A nanobody against bacterial elongation factor Ts

A single phenylalanine stands out in the patch of bacterial elongation factor Ts covered by this nanobody, an aromatic ring on a mostly helical surface rich in arginine, lysine and glutamate. Every complex described here is a computer model, and every binding outcome is a prediction drawn from those models, not a measurement.

Target sequence, possibly one domain of the protein: MARTDEFKTLVNNIAMQIAAMSPRYVRREDIPESVIAHEREVFRAQALEEGKPEAVVDRIVEGRIEKFYQEACLLEQAFIRDEERTVDDIIKDAITRTGENMLVRRFARFQLGESLEA

Starting nanobody: EVQLVESGGGVVQPGGSLRLSCAASGSISSFNIMAWYRQAPGKQRELVALIFSDGYTHSADSVKGRFTISRVNAKDTVYLQMNSLRPEDTALYYCYMELLSGGALTEYWGQGTLVTVSS

Residues are numbered sequentially along each chain, not by an antibody scheme. The ring is the target's Phe43. Nearby, its helices present Glu50, Arg59, Ile60, Arg64, Lys67 and Glu71, and a loop supplies Lys52, Pro53 and Val56. The nanobody meets them mainly through its three binding loops, CDR1, CDR2 and CDR3. Each step mutates the running best, initially the starting sequence, and is compared with it.

The first step pairs L50T with Y56W in CDR2, and by the model the variant is far less likely to bind. Originally the binder's Leu50 grazes the target's Val56, while its Tyr56 rests against the target's Arg59. Threonine is smaller and more polar than leucine, and tryptophan is bulkier than tyrosine. The variant has no reliable placement on the target, and either change could be responsible.

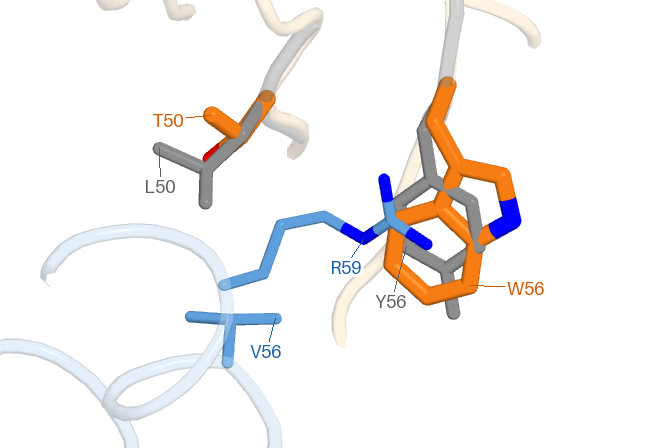
Y56W and L50T, laid onto the earlier pose near the target's Val56 and Arg59, with old side chains gray, new ones orange and target residues blue. In every panel, a dashed line is a polar contact in that particular model; some don't hold up in repeat predictions, and the text doesn't count them.

F52Y, also in CDR2, makes binding far less likely in the model. The binder's Phe52 lies against the target's Val56, Arg59 and Ile60, and with tyrosine no dependable pose emerges. Only a hydroxyl is added, which suggests that this largely nonpolar spot lacks either room or a hydrogen-bond partner for it.

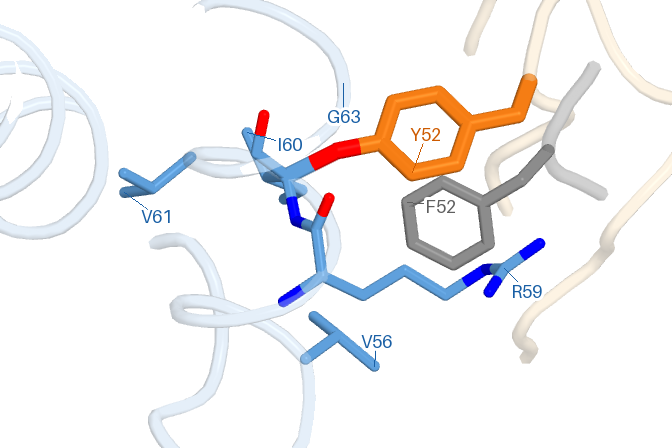
F52Y beside the target's Val56, Arg59, Ile60, Val61 and Gly63.

With S101R in CDR3, the predicted chance of binding is about the same. Serine only brushes the target's Glu71, and so does arginine. Opposite charges are close, but no salt bridge forms, and the mutation is not kept.

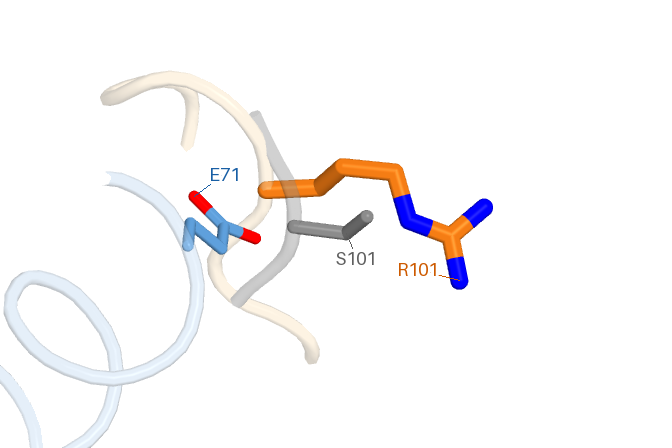
S101R near the target's Glu71.

The CDR1 mutation I33M leaves the nanobody less likely to bind, by the model. Its Ile33 packs against the target's Ile60, whereas the methionine variant cannot be placed with confidence. Both side chains are hydrophobic, so the compact, branched shape of isoleucine may be what matters.

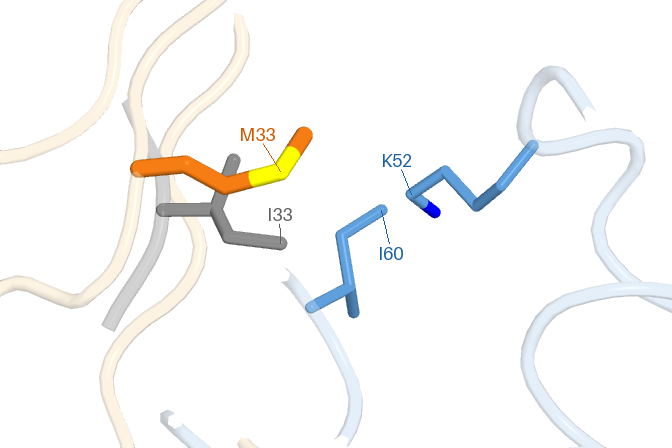
I33M with the target's Lys52 and Ile60.

Y56K and L100R come together next, and the model finds binding far less likely. The binder's Tyr56 had leaned on the target's Arg59, and Leu100 of CDR3 on the target's Phe43, Arg64 and Lys67. Both mutations bring positive charge toward positive neighbors. Repulsion is plausible, but with no trustworthy pose the two effects cannot be separated.

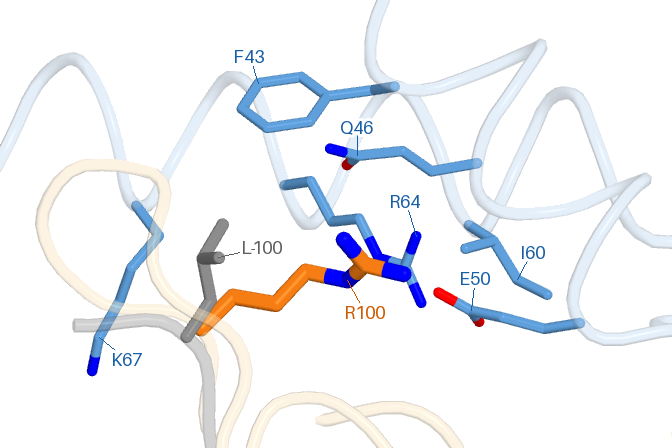
L100R laid onto the earlier pose, among the target's Phe43, Gln46, Glu50, Ile60, Arg64 and Lys67.

Combining L50R with L100F gives a variant that is far less likely to bind, according to the model. One mutation puts a long, charged side chain where leucine skimmed the target's Val56, and the other puts a ring where leucine met the target's Phe43, Arg64 and Lys67. No convincing complex results, and this step alone cannot assign the blame.

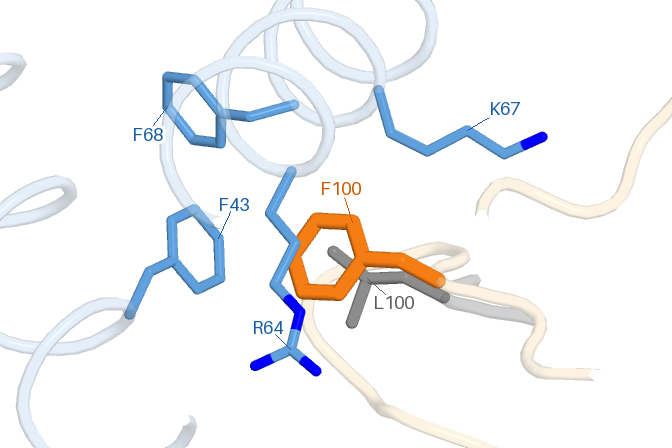
L100F laid onto the earlier pose, with the target's Phe43, Arg64, Lys67 and Phe68.

D54Y in CDR2 lowers the modeled likelihood of binding. The binder's Asp54 forms a salt bridge with the target's Arg59, while the tyrosine variant has no well-defined pose. The cause could be the missing charge or the added bulk.

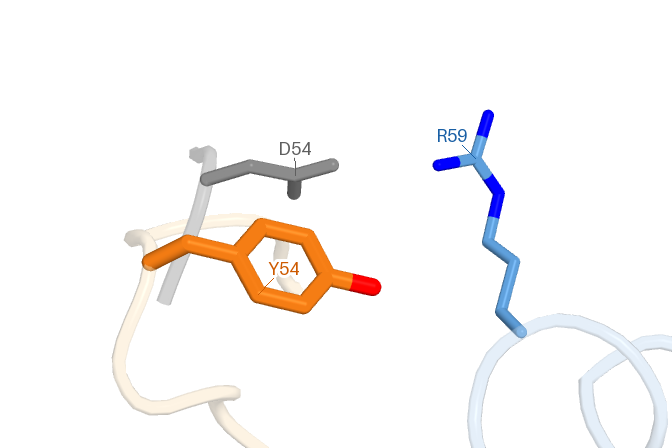
D54Y next to the target's Arg59.

After Y56H and L105Y, the nanobody is less likely to bind in the model. Histidine shrinks the CDR2 ring that lay on the target's Arg59, and tyrosine enlarges the CDR3 side chain that lay on the target's Arg64. The placement becomes uncertain, leaving no new contacts to tell the two apart.

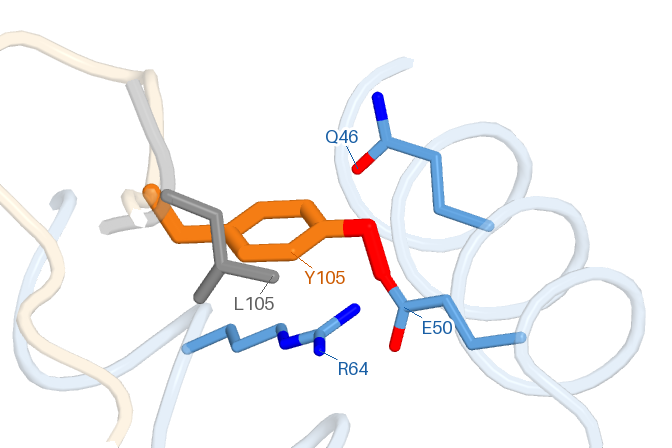
L105Y with the target's Gln46, Glu50 and Arg64.

I33W with E98W is, by the model, far less likely to bind. Beforehand the binder's Ile33 touches the target's Ile60, and Glu98 in CDR3 makes salt bridges to the target's Lys52 and Arg64, despite sitting near the like-charged Glu50. Tryptophan removes that repulsion but cannot form the bridges, and the large rings may crowd the interface. No credible pose is found.

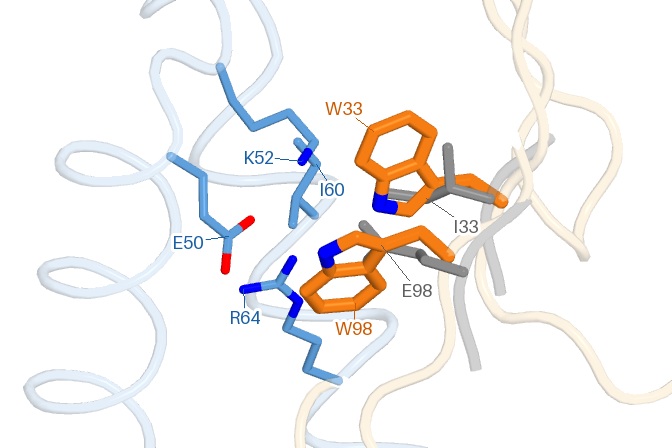
E98W and I33W laid onto the earlier pose, near the target's Glu50, Lys52, Ile60 and Arg64.

The next step changes neighbors in CDR1, N32K and I33T, and predicted binding becomes far less likely. The binder's Asn32 had lightly touched the target's Gly63 and Arg64, so lysine brings a positive charge toward a basic area. Threonine offers less nonpolar surface to the target's Ile60. Either could explain why the variant finds no settled position, and the starting sequence remains the running best.

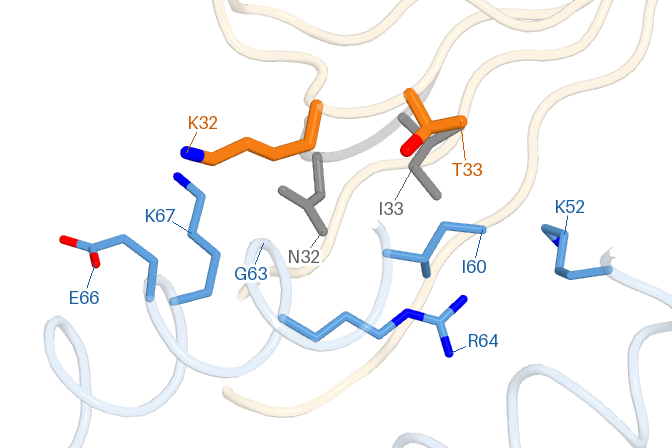
N32K and I33T among the target's Lys52, Ile60, Gly63, Arg64, Glu66 and Lys67.

L100F on its own makes the nanobody more likely to bind, by the model, and becomes the running best. Phenylalanine keeps leucine's packing against the target's Phe43 and Arg64. Contact with the target's Lys67 goes, both here and at the backbone of the binder's Ser30. The gain probably reflects a better fit, since a flat ring suits both an aromatic neighbor and an arginine. It also points to L50R as the trouble in the earlier pair.

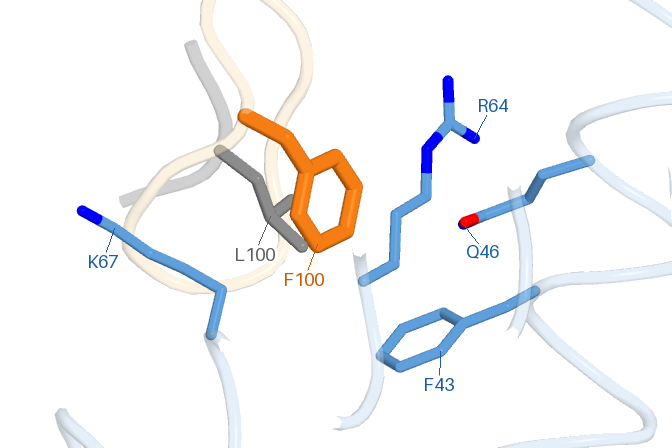
L100F with the target's Phe43, Gln46, Arg64 and Lys67.

D54A leaves the modeled odds of binding essentially unchanged and is not carried forward. The salt bridge to the target's Arg59 disappears, and alanine makes no lasting contact. The bridge therefore seems dispensable, and the earlier loss with tyrosine looks more like a matter of bulk, though that was tested before L100F.

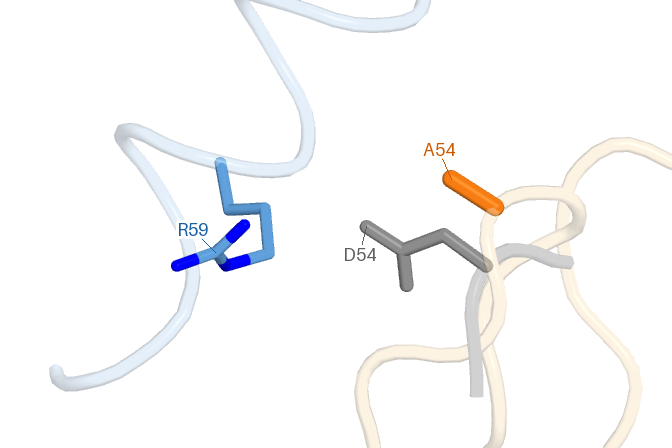
D54A beside the target's Arg59.

With F52L and L105V together, the model rates binding as more likely, and both join the running best. The binder's Leu52 still packs on the target's Arg59 and Ile60 but gives up Val56. Its Leu105, which had shifted to lie against the target's Glu50, becomes a valine that just reaches Glu50 and Arg64. In CDR1, Ser30 regains its backbone hydrogen bond to the target's Lys67, and Asn32 now hydrogen-bonds to that lysine and packs against it. Smaller side chains may let the loops settle more closely, but neither mutation can be credited alone.

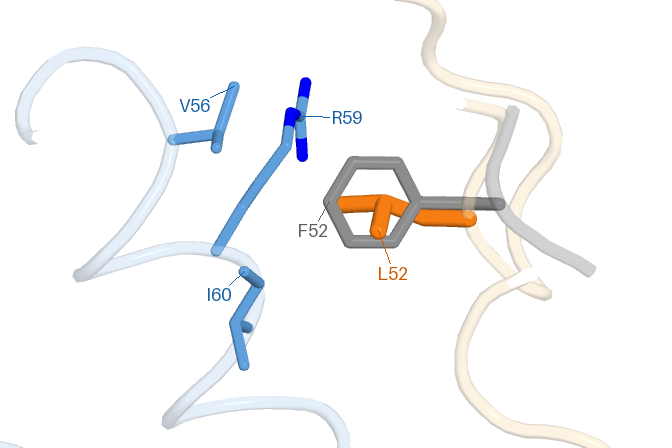
F52L with the target's Val56, Arg59 and Ile60.

Y56G plus G102S is about as likely to bind as the running best, by the model, and is set aside. The binder's Tyr56 covered the target's Val56 and Arg59, whereas glycine hardly reaches Arg59. Ser102 in CDR3 keeps glycine's backbone hydrogen bond to the target's Glu71. Unless the effects cancel, the tyrosine ring contributes less than its contacts suggest.

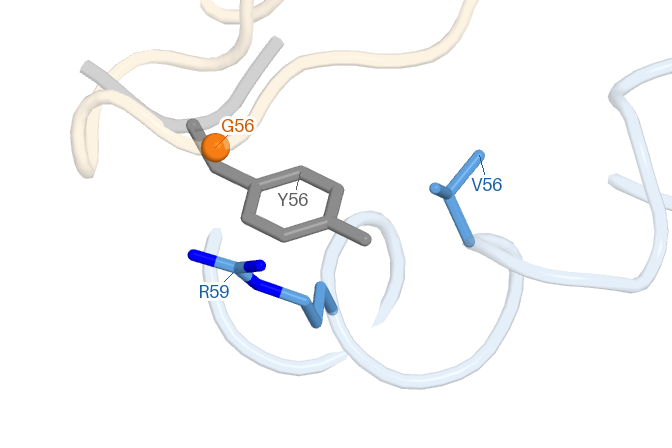
Y56G near the target's Val56 and Arg59.

The CDR3 pair L99E and G103N brings no real shift in the predicted likelihood of binding. Leu99 had a glancing contact with the target's Lys67, and glutamate finds no steady partner. Asn103 trades glycine's backbone hydrogen bond to the target's Gln46 for a hydrogen bond to Glu39 and packing on Phe43, while the binder's Asn32 loses its hydrogen bond to Lys67. Gains and losses may balance, and neither mutation stays.

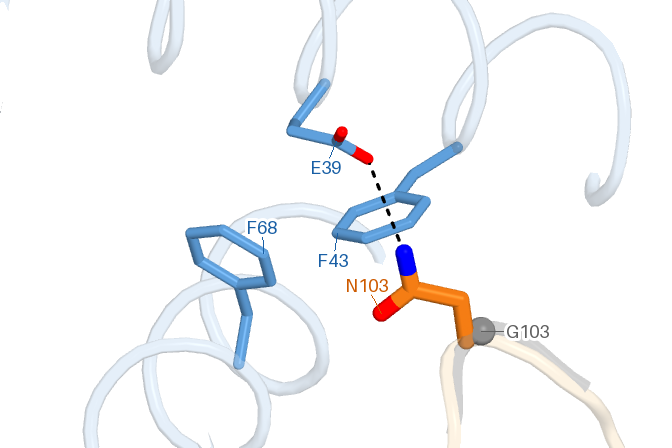
G103N with the target's Glu39, Phe43 and Phe68.

For S30Y with S101K, the model calls binding about equally likely. The binder's Tyr30 keeps the hydrogen bond to the target's Lys67, as expected for a backbone contact. Its Ser101, which by now hydrogen-bonds to the target's Glu71, becomes a lysine that only skims it, and Asn32 again loses its hydrogen bond to Lys67. Like arginine before it, lysine forms no salt bridge, and the running best stands.

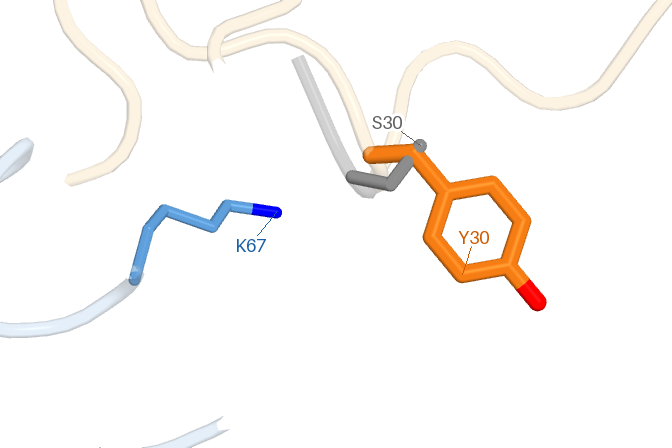
S30Y beside the target's Lys67.

F100V makes the nanobody far less likely to bind, by the model. Valine still meets the target's Phe43 and Arg64, and also reaches Lys67. Elsewhere the binder's Asn32 leaves Lys67 for the target's Gly63, its Leu50 leaves Pro53, and its Tyr96 picks up Lys52. These exchanges alone do not explain so large a drop. Valine probably fills the space too poorly, in keeping with phenylalanine's advantage over leucine.

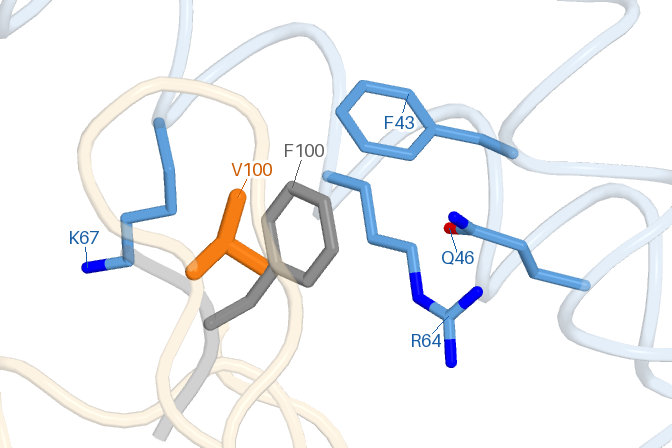
F100V with the target's Phe43, Gln46, Arg64 and Lys67.

G102H is neither more nor less likely to bind in the model, and is not adopted. Histidine retains the backbone hydrogen bond to the target's Glu71 and adds packing against it. That extra contact, probably at an exposed edge, brings no evident benefit.

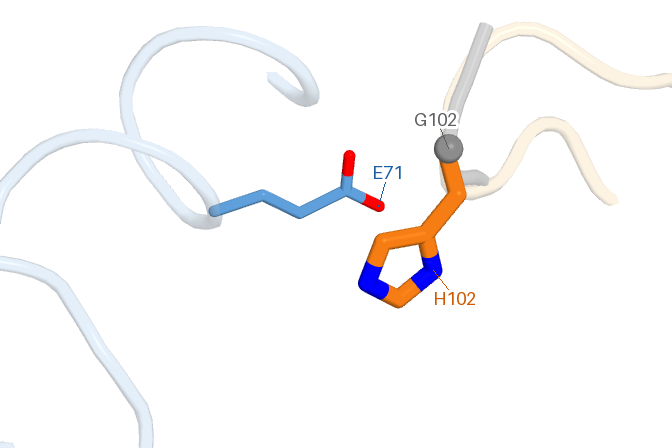
G102H next to the target's Glu71.

S101H also leaves the predicted chance of binding about level, so serine stays. Histidine hydrogen-bonds to the target's Glu71, as serine does, and packs on it too, while the binder's Asn32 loses its hydrogen bond to Lys67. The position appears tolerant of varied polar side chains.

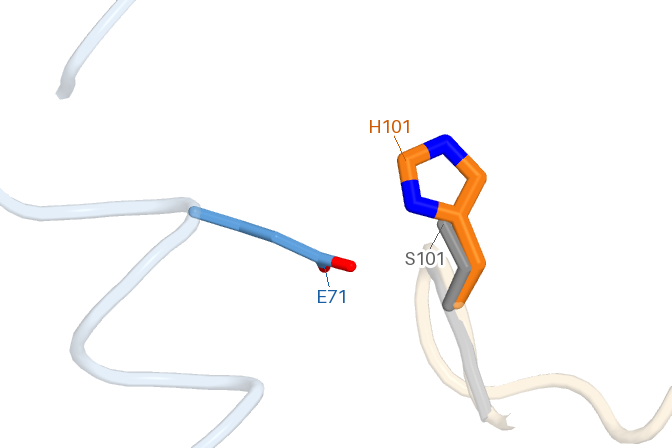
S101H next to the target's Glu71.

The best design overall carries F52L, L100F and L105V. By the model it is far more likely to bind than the starting nanobody, although its predicted interface is only moderately confident.

Final nanobody: EVQLVESGGGVVQPGGSLRLSCAASGSISSFNIMAWYRQAPGKQRELVALILSDGYTHSADSVKGRFTISRVNAKDTVYLQMNSLRPEDTALYYCYMELFSGGAVTEYWGQGTLVTVSS

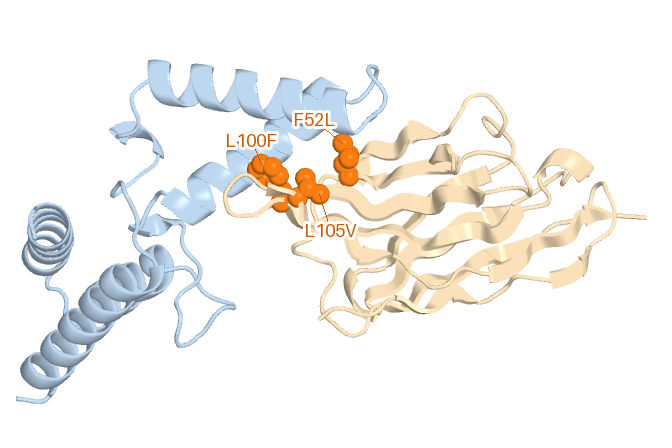
The whole final complex, with the target pale blue, the binder pale orange and the side chains that differ from the start as orange spheres.

The predictions favor a binder built around close nonpolar packing. The clearest preference is for phenylalanine at binder position 100, against the target's Phe43 and Arg64. Around the target's Ile60 they favor isoleucine at binder position 33 and a hydrophobic side chain at 52, with leucine there and valine at 105 supported only as a pair. The best model also keeps the binder's Glu98 between the target's Lys52 and Arg64, Asn32 at Lys67 and Leu50 at Pro53, though these were only changed alongside other mutations.

Binder positions 30, 101 and 102 appear permissive, and the Asp54 salt bridge and Tyr56 ring seem optional. The predictions argue against valine at 100, methionine at 33, tyrosine at 52 or 54, and arginine at 50. More tentatively, they warn against adding positive charge opposite the target's arginines and lysines, or tryptophan where the two surfaces already meet.